Mutating a minibinder against a Streptosporangiales acetyltransferase

The starting design was a 66-residue minibinder, with two helices and a C-terminal loop resting against an acetyltransferase from Streptosporangiales.

Target sequence: MSPSPDVVVGAGDLAARYHAEIRHLYDEVFLRPPFLFQDGAAEAHEAELLRLRADATFTVAVGSAGARIAGFAYGHRLPVDHRWWGRFPTPLDEELTREWEGRTFAVVDLAVRPGLRRRGWATRLLGALLASRDEERAVLSVQPDATAAHALYLRTGWRLVGRKGPIPGTVPPYWDIYLRELPPPRR

Starting binder sequence: SEKESQMEAVKILKEAFAGFLEFLKEFKKENGGDEKKVEEHKVTFFNAAAEYAKENDLEFHYILLQ

Here is the predicted structure of the unmutated complex.
Amino acid sequence: MSPSPDVVVGAGDLAARYHAEIRHLYDEVFLRPPFLFQDGAAEAHEAELLRLRADATFTVAVGSAGARIAGFAYGHRLPVDHRWWGRFPTPLDEELTREWEGRTFAVVDLAVRPGLRRRGWATRLLGALLASRDEERAVLSVQPDATAAHALYLRTGWRLVGRKGPIPGTVPPYWDIYLRELPPPRR
Amino acid sequence: SEKESQMEAVKILKEAFAGFLEFLKEFKKENGGDEKKVEEHKVTFFNAAAEYAKENDLEFHYILLQ
Repeated sequence: MSPSPDVVVGAGDLAARYHAEIRHLYDEVFLRPPFLFQDGAAEAHEAELLRLRADATFTVAVGSAGARIAGFAYGHRLPVDHRWWGRFPTPLDEELTREWEGRTFAVVDLAVRPGLRRRGWATRLLGALLASRDEERAVLSVQPDATAAHALYLRTGWRLVGRKGPIPGTVPPYWDIYLRELPPPRR
Repeated sequence: SEKESQMEAVKILKEAFAGFLEFLKEFKKENGGDEKKVEEHKVTFFNAAAEYAKENDLEFHYILLQ
């Protein structure tokens, strides 16, 4: 699916251009209910975003509504040695959890300005982000109480594959994992 | 035990992050306007923190962000 005219997709340099707006919107969305978070989360997000911007596999989609961004979505290729598939109390099928280079893209964050929700932004941002990728599938994690996010993922082709946790030192200690198969790349 | 070792590593990581934030506050006071060096310190710290988390079978994304 081609991105809409008000959604742009790019790499770390695009995220650098929108860094301040992404930072502000992240805090507006995630550092309040229904999300749980820890002291220092804003500083941690900025440092992690700087790390992600430097990752050669990083991709970001940015949506604009007038002079301000409406939202963003970004991720990177899941490293083969990542512990993504650890800590499931109910074991998952080995065929599902096996990783190899290029298999899996991880959507790290998705946010839409609260006043612009329910207007299709999240769907368009995820669609544009994933349309740019050539991995076989995408994954994401979401806090159990983020009910609106769960509803979005279920209606946009993601399937719940399990609940991960408890994860040491995190708030919340359990996270729900979604997966979506991606179409093969066009020639 | 492995859980006790992992929780000790979590504690060390969070204490290091708190100390890093204090370091960064002082660095900004003494080096105001040098945003590139501030960014370099942030990336350097988080790369090291991510490596420490991996070595201790911890999931870095969840520990400092959420």

The binder's first helix ran from the target's Pro168 and Gly169 to a target helix bearing Glu43 and Ala44. Its second helix followed that same target helix past Ala47, Leu50 and Arg51. The loop passed the target's Arg83, Arg87 and Lys164, then placed Tyr62 among target residues Ser141, Ile167, Thr170 and Trp175.

All structures here were computed, and each effect reflects a model's rating of the interface rather than a measurement. Each candidate was made from, and compared with, the best design so far, called the template.

Candidate 1. K42Q changed a lysine in the binder's second helix that formed a salt bridge with the target's Glu46 and lay against its Ala47 and Leu50. Predicted affinity rose, and the candidate became the template. Glutamine kept the packing without the salt bridge, while the binder's His61 gained a hydrogen bond to the target's Glu48. The positive charge was apparently dispensable.

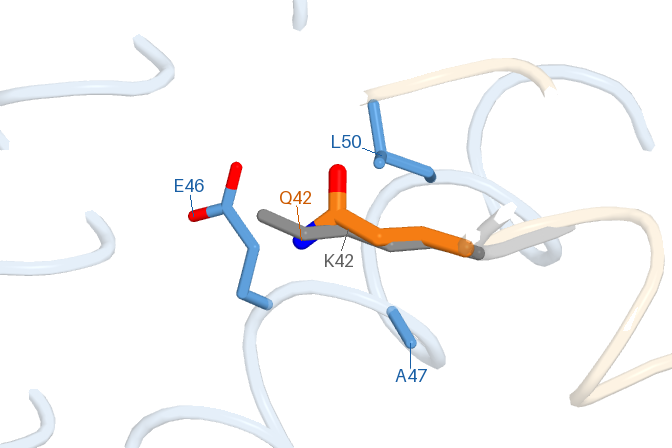
K42Q beside target residues Glu46, Ala47 and Leu50, with the old side chain gray, the new one orange and the target's residues blue. Only one of the repeated predictions is pictured each time, with dashes for its possible hydrogen bonds; the text counts only contacts that most of the models share.

Candidate 2. F17G removed a ring from the binder's first helix that covered the target's Gly40, Glu43 and Ala44. Predicted affinity fell sharply. Glycine made no lasting contact, and the binder's Met7 and Lys14 lost interactions with the target's Pro168 and Gly169. Small target residues leave room for a broad side chain, which the ring probably supplied; glycine may also have weakened the helix.

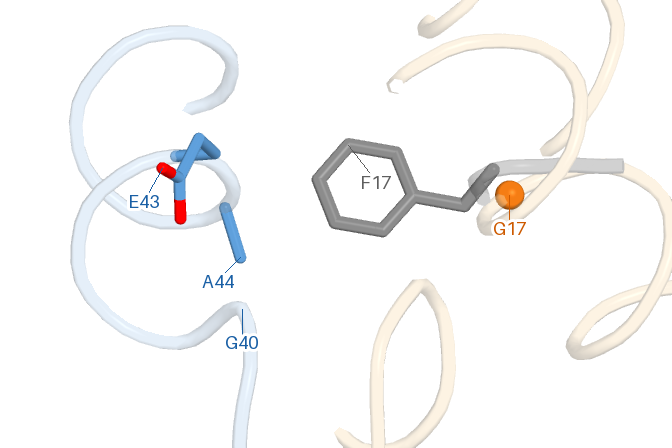
F17G with target residues Gly40, Glu43 and Ala44.

Candidate 3. E39W replaced a second-helix glutamate that leaned on the target's Leu50. The result was a large fall in predicted affinity, with no reliable placement of the binder. A neighbouring leucine might seem to invite tryptophan, but its bulk or the lost negative charge may have been unsuitable.

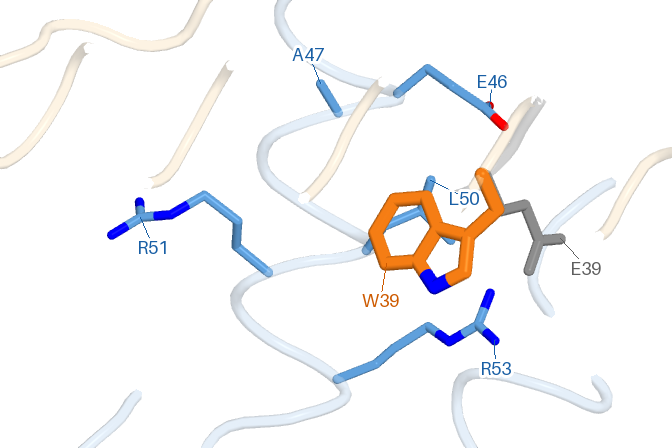
E39W, overlaid on the template's pose, near target residues Glu46, Leu50 and Arg53.

Candidate 4. K54G, F60Y and Q66E came together. The binder's Lys54 had paired with the target's Asp81, Phe60 had grazed the target's Glu48 and Arg51, and Gln66 had rested on the target's Trp175. Predicted affinity fell steeply, and the binding position became uncertain. Glycine cannot keep a salt bridge, but the three effects could not be separated.

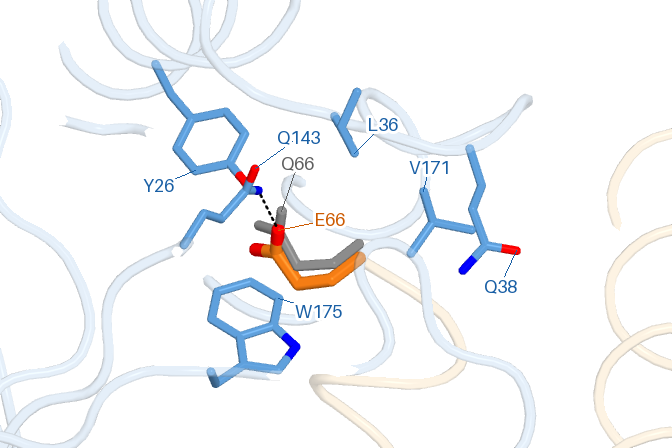
Q66E with target residues Tyr26, Gln38, Gln143 and Trp175.

Candidate 5. V10K, L21K and F46Y altered hydrophobic binder residues: Val10 on the target's Pro168, Leu21 on its Glu43, and Phe46 across its Ala44, Ala47 and Glu48. Predicted affinity fell far below the template's, and no trustworthy complex emerged. Adding charges and a hydroxyl to packing surfaces may have been costly, since polar groups resist leaving water.

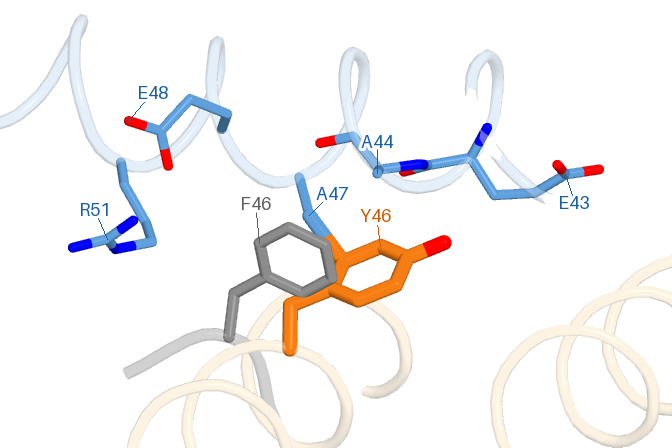
F46Y with target residues Ala44, Ala47, Glu48 and Arg51.

Candidate 6. V43E, N47Y and L65Q changed the binder's Val43, which touched the target's Leu50; Asn47, hydrogen-bonded to the target's Arg51; and Leu65, set against the target's Ala44, His45 and Glu48. Again predicted affinity fell heavily, leaving the pose unresolved. All three addressed the same target helix, and any could have disturbed the fit.

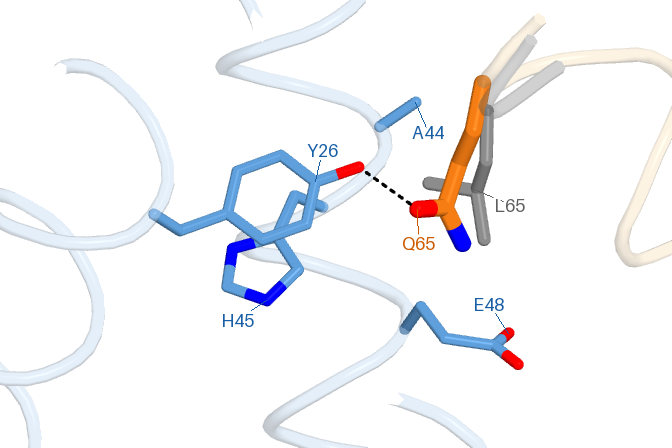
L65Q with target residues Tyr26, Ala44, His45 and Glu48.

Candidate 7. E59K reversed the charge of a binder loop residue that touched the target's Arg83 and Ile167 and formed a salt bridge with its Lys164. This mutation alone made predicted affinity fall sharply, and the model could not place the binder with confidence. Repulsion between the lysine and this basic patch was the likely cause.

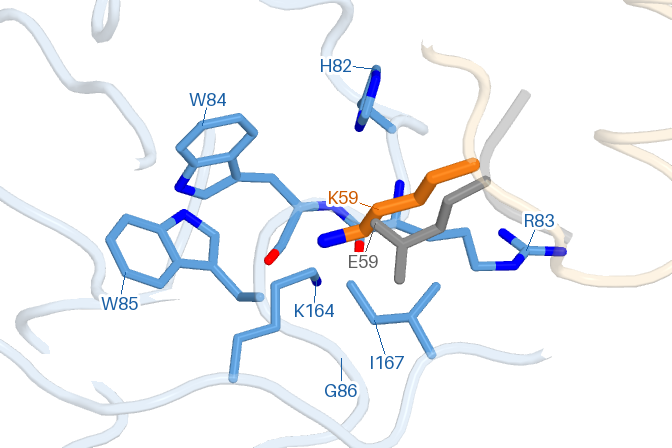
E59K, overlaid on the template's pose, with target residues Arg83, Lys164 and Ile167.

Candidate 8. L65N put a small amide in place of the binder leucine lying against the target's Ala44, His45 and Glu48. A large fall in predicted affinity followed. Asparagine only brushed those residues, and the binder's Phe17, Gln42 and Phe46 each lost some packing along the same target helix. It seemingly gave up leucine's fit without finding a polar partner.

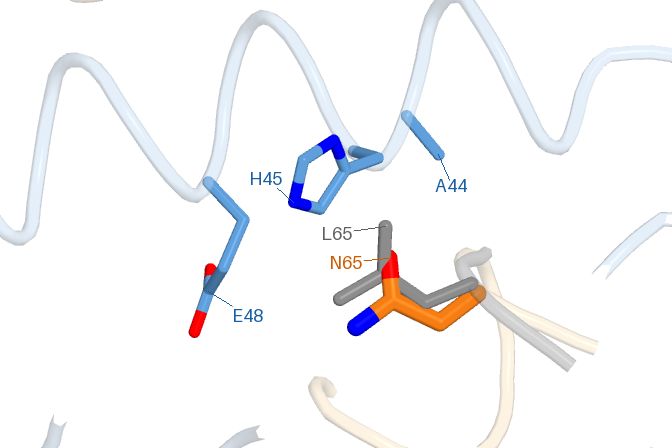
L65N with target residues Ala44, His45 and Glu48.

Candidate 9. E59V, I63L and Q66N all lay in the binder's loop. Glu59 had paired with the target's Lys164, Ile63 had made a backbone hydrogen bond to the target's Gln38, and Gln66 had touched the target's Trp175. Predicted affinity fell a long way, with no dependable pose. Removing the acid from the basic patch was a plausible cause, though it was not isolated.

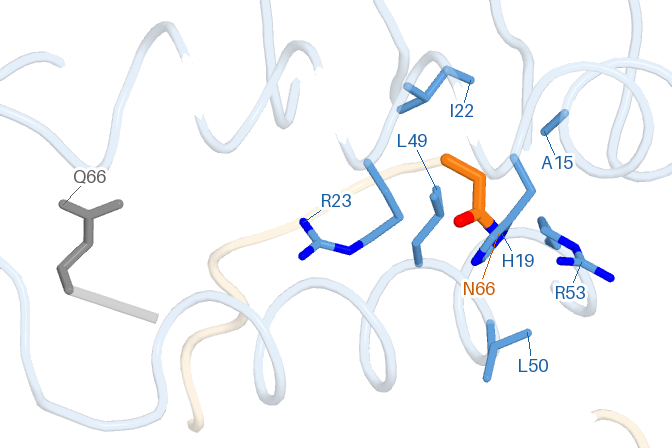
Q66N, overlaid on the template's pose, with target residues including His19, Ile22, Arg23 and Leu49.

Candidate 10. E59D shortened the binder acid that sat by the target's Arg83, Lys164 and Ile167. Predicted affinity rose, making this the new template. Aspartate stayed against Ile167 but switched its salt bridge from Lys164 to the target's Arg87. The binder's Gln66 gained a hydrogen bond to the target's Tyr26, while His61 lost its bond to the target's Glu48. A shorter acid may have let the loop settle better.

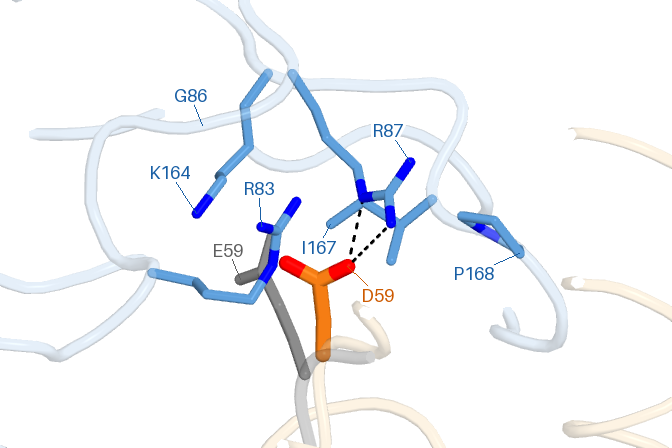
E59D with target residues Arg83, Arg87, Lys164 and Ile167.

Candidate 11. Q42L, T44S and D59E were combined. The binder's Gln42 had lain on the target's Ala47 and Leu50, Thr44 had no regular partner, and Asp59 had paired with the target's Arg87. Predicted affinity fell. Leucine shifted toward the target's Glu43 and Glu46, and the binder's Glu39 came close to the like-charged Glu46. Glutamate at binder position 59 bridged to both Arg87 and Lys164 of the target, yet undoing the previous gain may have contributed to the fall.

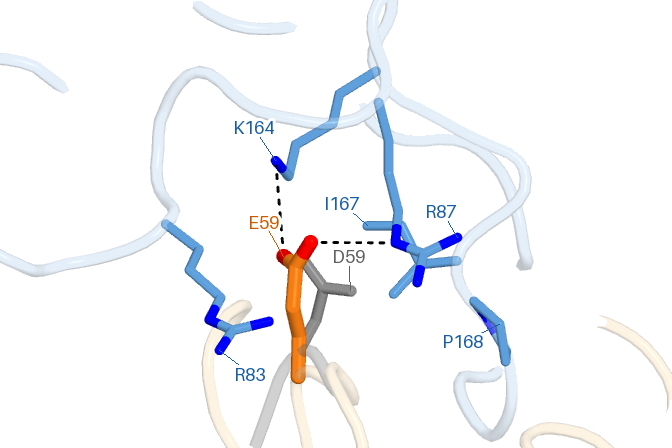
D59E with target residues Arg83, Arg87, Lys164 and Ile167.

Candidate 12. Q6V, K14R, A50L and L65Q came as a set. The binder's Gln6 had skimmed the target's Arg87 and Pro168, and Ala50 its Arg51. Binder Lys14 had hydrogen-bonded to the target's Gln38 and Gly169 backbone, while Leu65 had rested on the target's Ala44 and Glu48. Predicted affinity fell steeply. Valine packed against Pro168, but Gln65 made only faint contact, and both the binder's new Arg14 and its Ile63 lacked the earlier bonds to Gln38. Those losses may have outweighed the added packing.

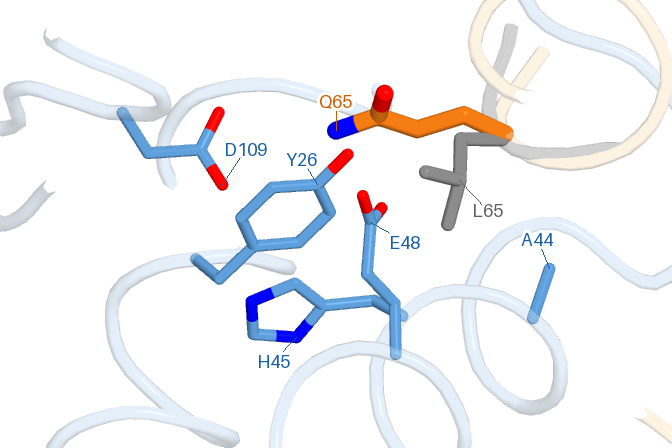
L65Q with target residues Tyr26, Ala44, Glu48 and Asp109.

Candidate 13. V43T, D57Q, D59S and L65K changed the binder's Val43, on the target's Leu50; Asp57 and Asp59, paired with the target's Arg83 and Arg87; and Leu65, on the target's Ala44 and Glu48. Predicted affinity fell sharply, and the pose could not be trusted. The basic patch lost both acidic partners, a possible explanation, although no mutation could be singled out.

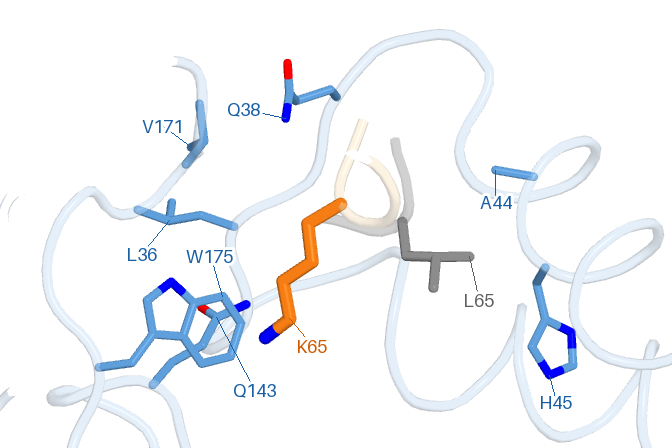
L65K, overlaid on the template's pose, with target residues Gln38, Ala44, His45 and Trp175.

Candidate 14. D57N, L65G and Q66R altered the binder's loop. Asp57 had paired with the target's Arg83, and Leu65 had covered the target's Ala44 and Glu48. Gln66 had hydrogen-bonded to the target's Tyr26, Gln38 and Gln143 and touched its Trp175. Predicted affinity rose, and all three were carried forward. Asn57 lost the salt bridge but kept a backbone bond to the target's Arg87, Gly65 made little contact, and Arg66 formed a salt bridge with the target's Asp109. The binder's Gln42 also bonded to the target's Glu46. Leucine was thus not essential; glycine's flexibility perhaps helped the arginine reach its partner.

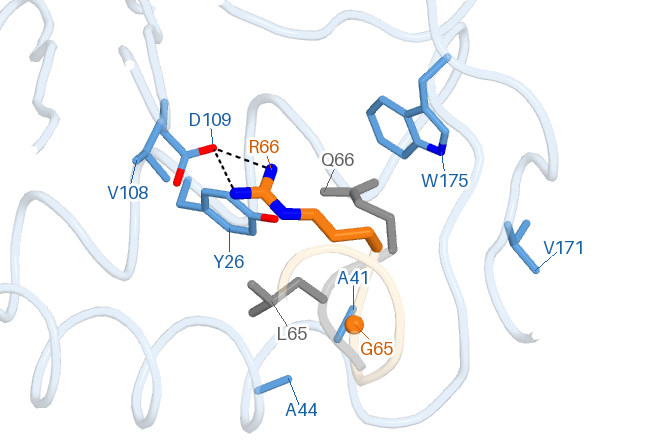
Q66R and L65G with target residues Tyr26, Ala44, Asp109 and Trp175.

Candidate 15. E15K, Y62F, I63L and L64F were made together. The binder's Glu15 had no lasting contact, Tyr62 had hydrogen-bonded to the target's Ser141 within its pocket, Ile63 had bonded through its backbone to the target's Gln38, and Leu64 had grazed the target's Ala44. Predicted affinity rose, and this became the template. Phe62 gave up the hydrogen bond but also reached the target's Trp84 and Lys164. Leu63 kept its bond and packed on the target's Gly169, Phe64 settled onto Ala44, and Lys15 remained unengaged. The binder's Asp59 added a salt bridge to Lys164. Fuller nonpolar packing probably helped, though the credit could not be divided.

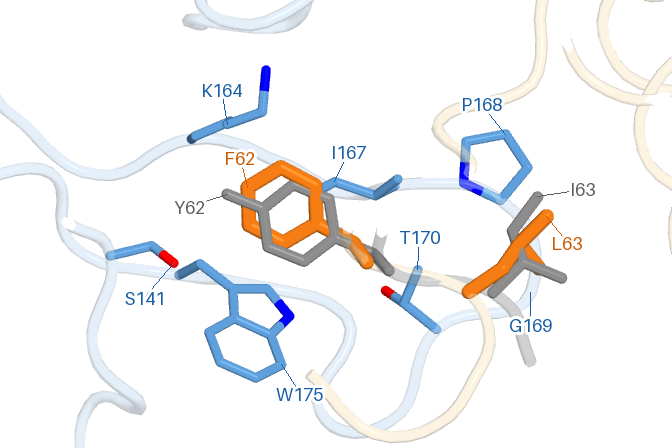
Y62F and I63L with target residues Ser141, Ile167, Gly169 and Trp175.

Candidate 16. N57D restored the acid at a binder position whose backbone bonded to the target's Arg87. Predicted affinity was essentially unchanged, so the template kept Asn57. The salt bridge to the target's Arg83 returned, suggesting that this pair gained about as much as it cost in lost hydration.

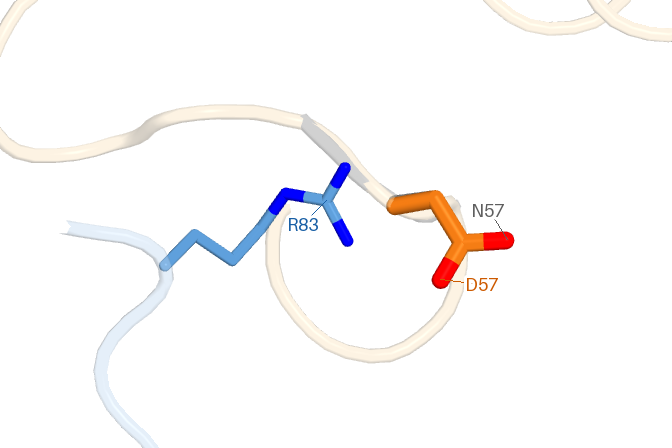
N57D with target residue Arg83.

Candidate 17. F46L, L58Y, F60N and R66N were combined. The binder's Phe46 had spanned the target's Ala44, Ala47, Glu48 and Arg51, and Arg66 had paired with the target's Asp109. Binder Leu58 had lightly touched the target's Arg83 and Arg87, and Phe60 its Glu48 and Arg51. Predicted affinity fell heavily. Tyr58 gained packing on the target's Ile167 and Pro168 and a bond to the latter's backbone. However, Leu46 no longer reached Ala44, Asn60 had no steady partner, and Asn66 lost the salt bridge, which together probably cost more.

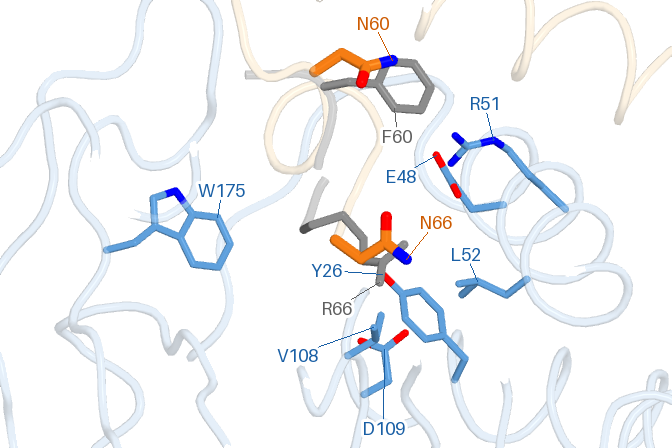
R66N and F60N with target residues Glu48, Arg51, Val108 and Asp109.

Candidate 15 was the best design overall, with a confidently modelled interface and a predicted affinity far above the start. It carried E15K, K42Q, D57N, E59D, Y62F, I63L, L64F, L65G and Q66R.

Final binder sequence: SEKESQMEAVKILKKAFAGFLEFLKEFKKENGGDEKKVEEHQVTFFNAAAEYAKENNLDFHFLFGR

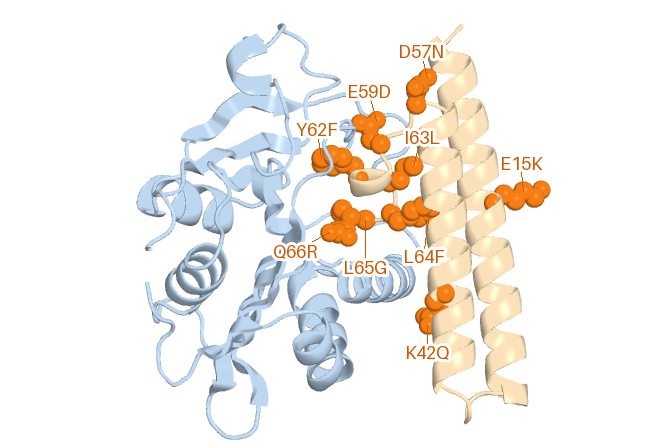
The whole final complex, with the target pale blue, the binder pale orange and the side chains that differ from the start as orange spheres.

The predictions favored a binder that covered the target's helix around Ala44 and Ala47. Single mutations supported a large ring at binder position 17 and glutamine over lysine at 42. At binder position 59 they favored an acid, preferably aspartate, facing the target's Arg83, Arg87 and Lys164, whereas position 57 accepted asparagine or aspartate.

Evidence from combined mutations was less direct. It favored keeping the binder's Val10, Leu21, Val43 and Phe46 for packing, and Lys14 for bonding to the target's Gln38 and Gly169. In the binder's loop, it favored phenylalanine at 62 in the pocket by the target's Trp175, hydrophobic residues at 63 and 64, and Gly65 followed by Arg66 reaching the target's Asp109.

The predictions argued against glycine at binder position 17, tryptophan at 39 and lysine at 59. Polar side chains at 65 also fared poorly, though only asparagine was tried alone.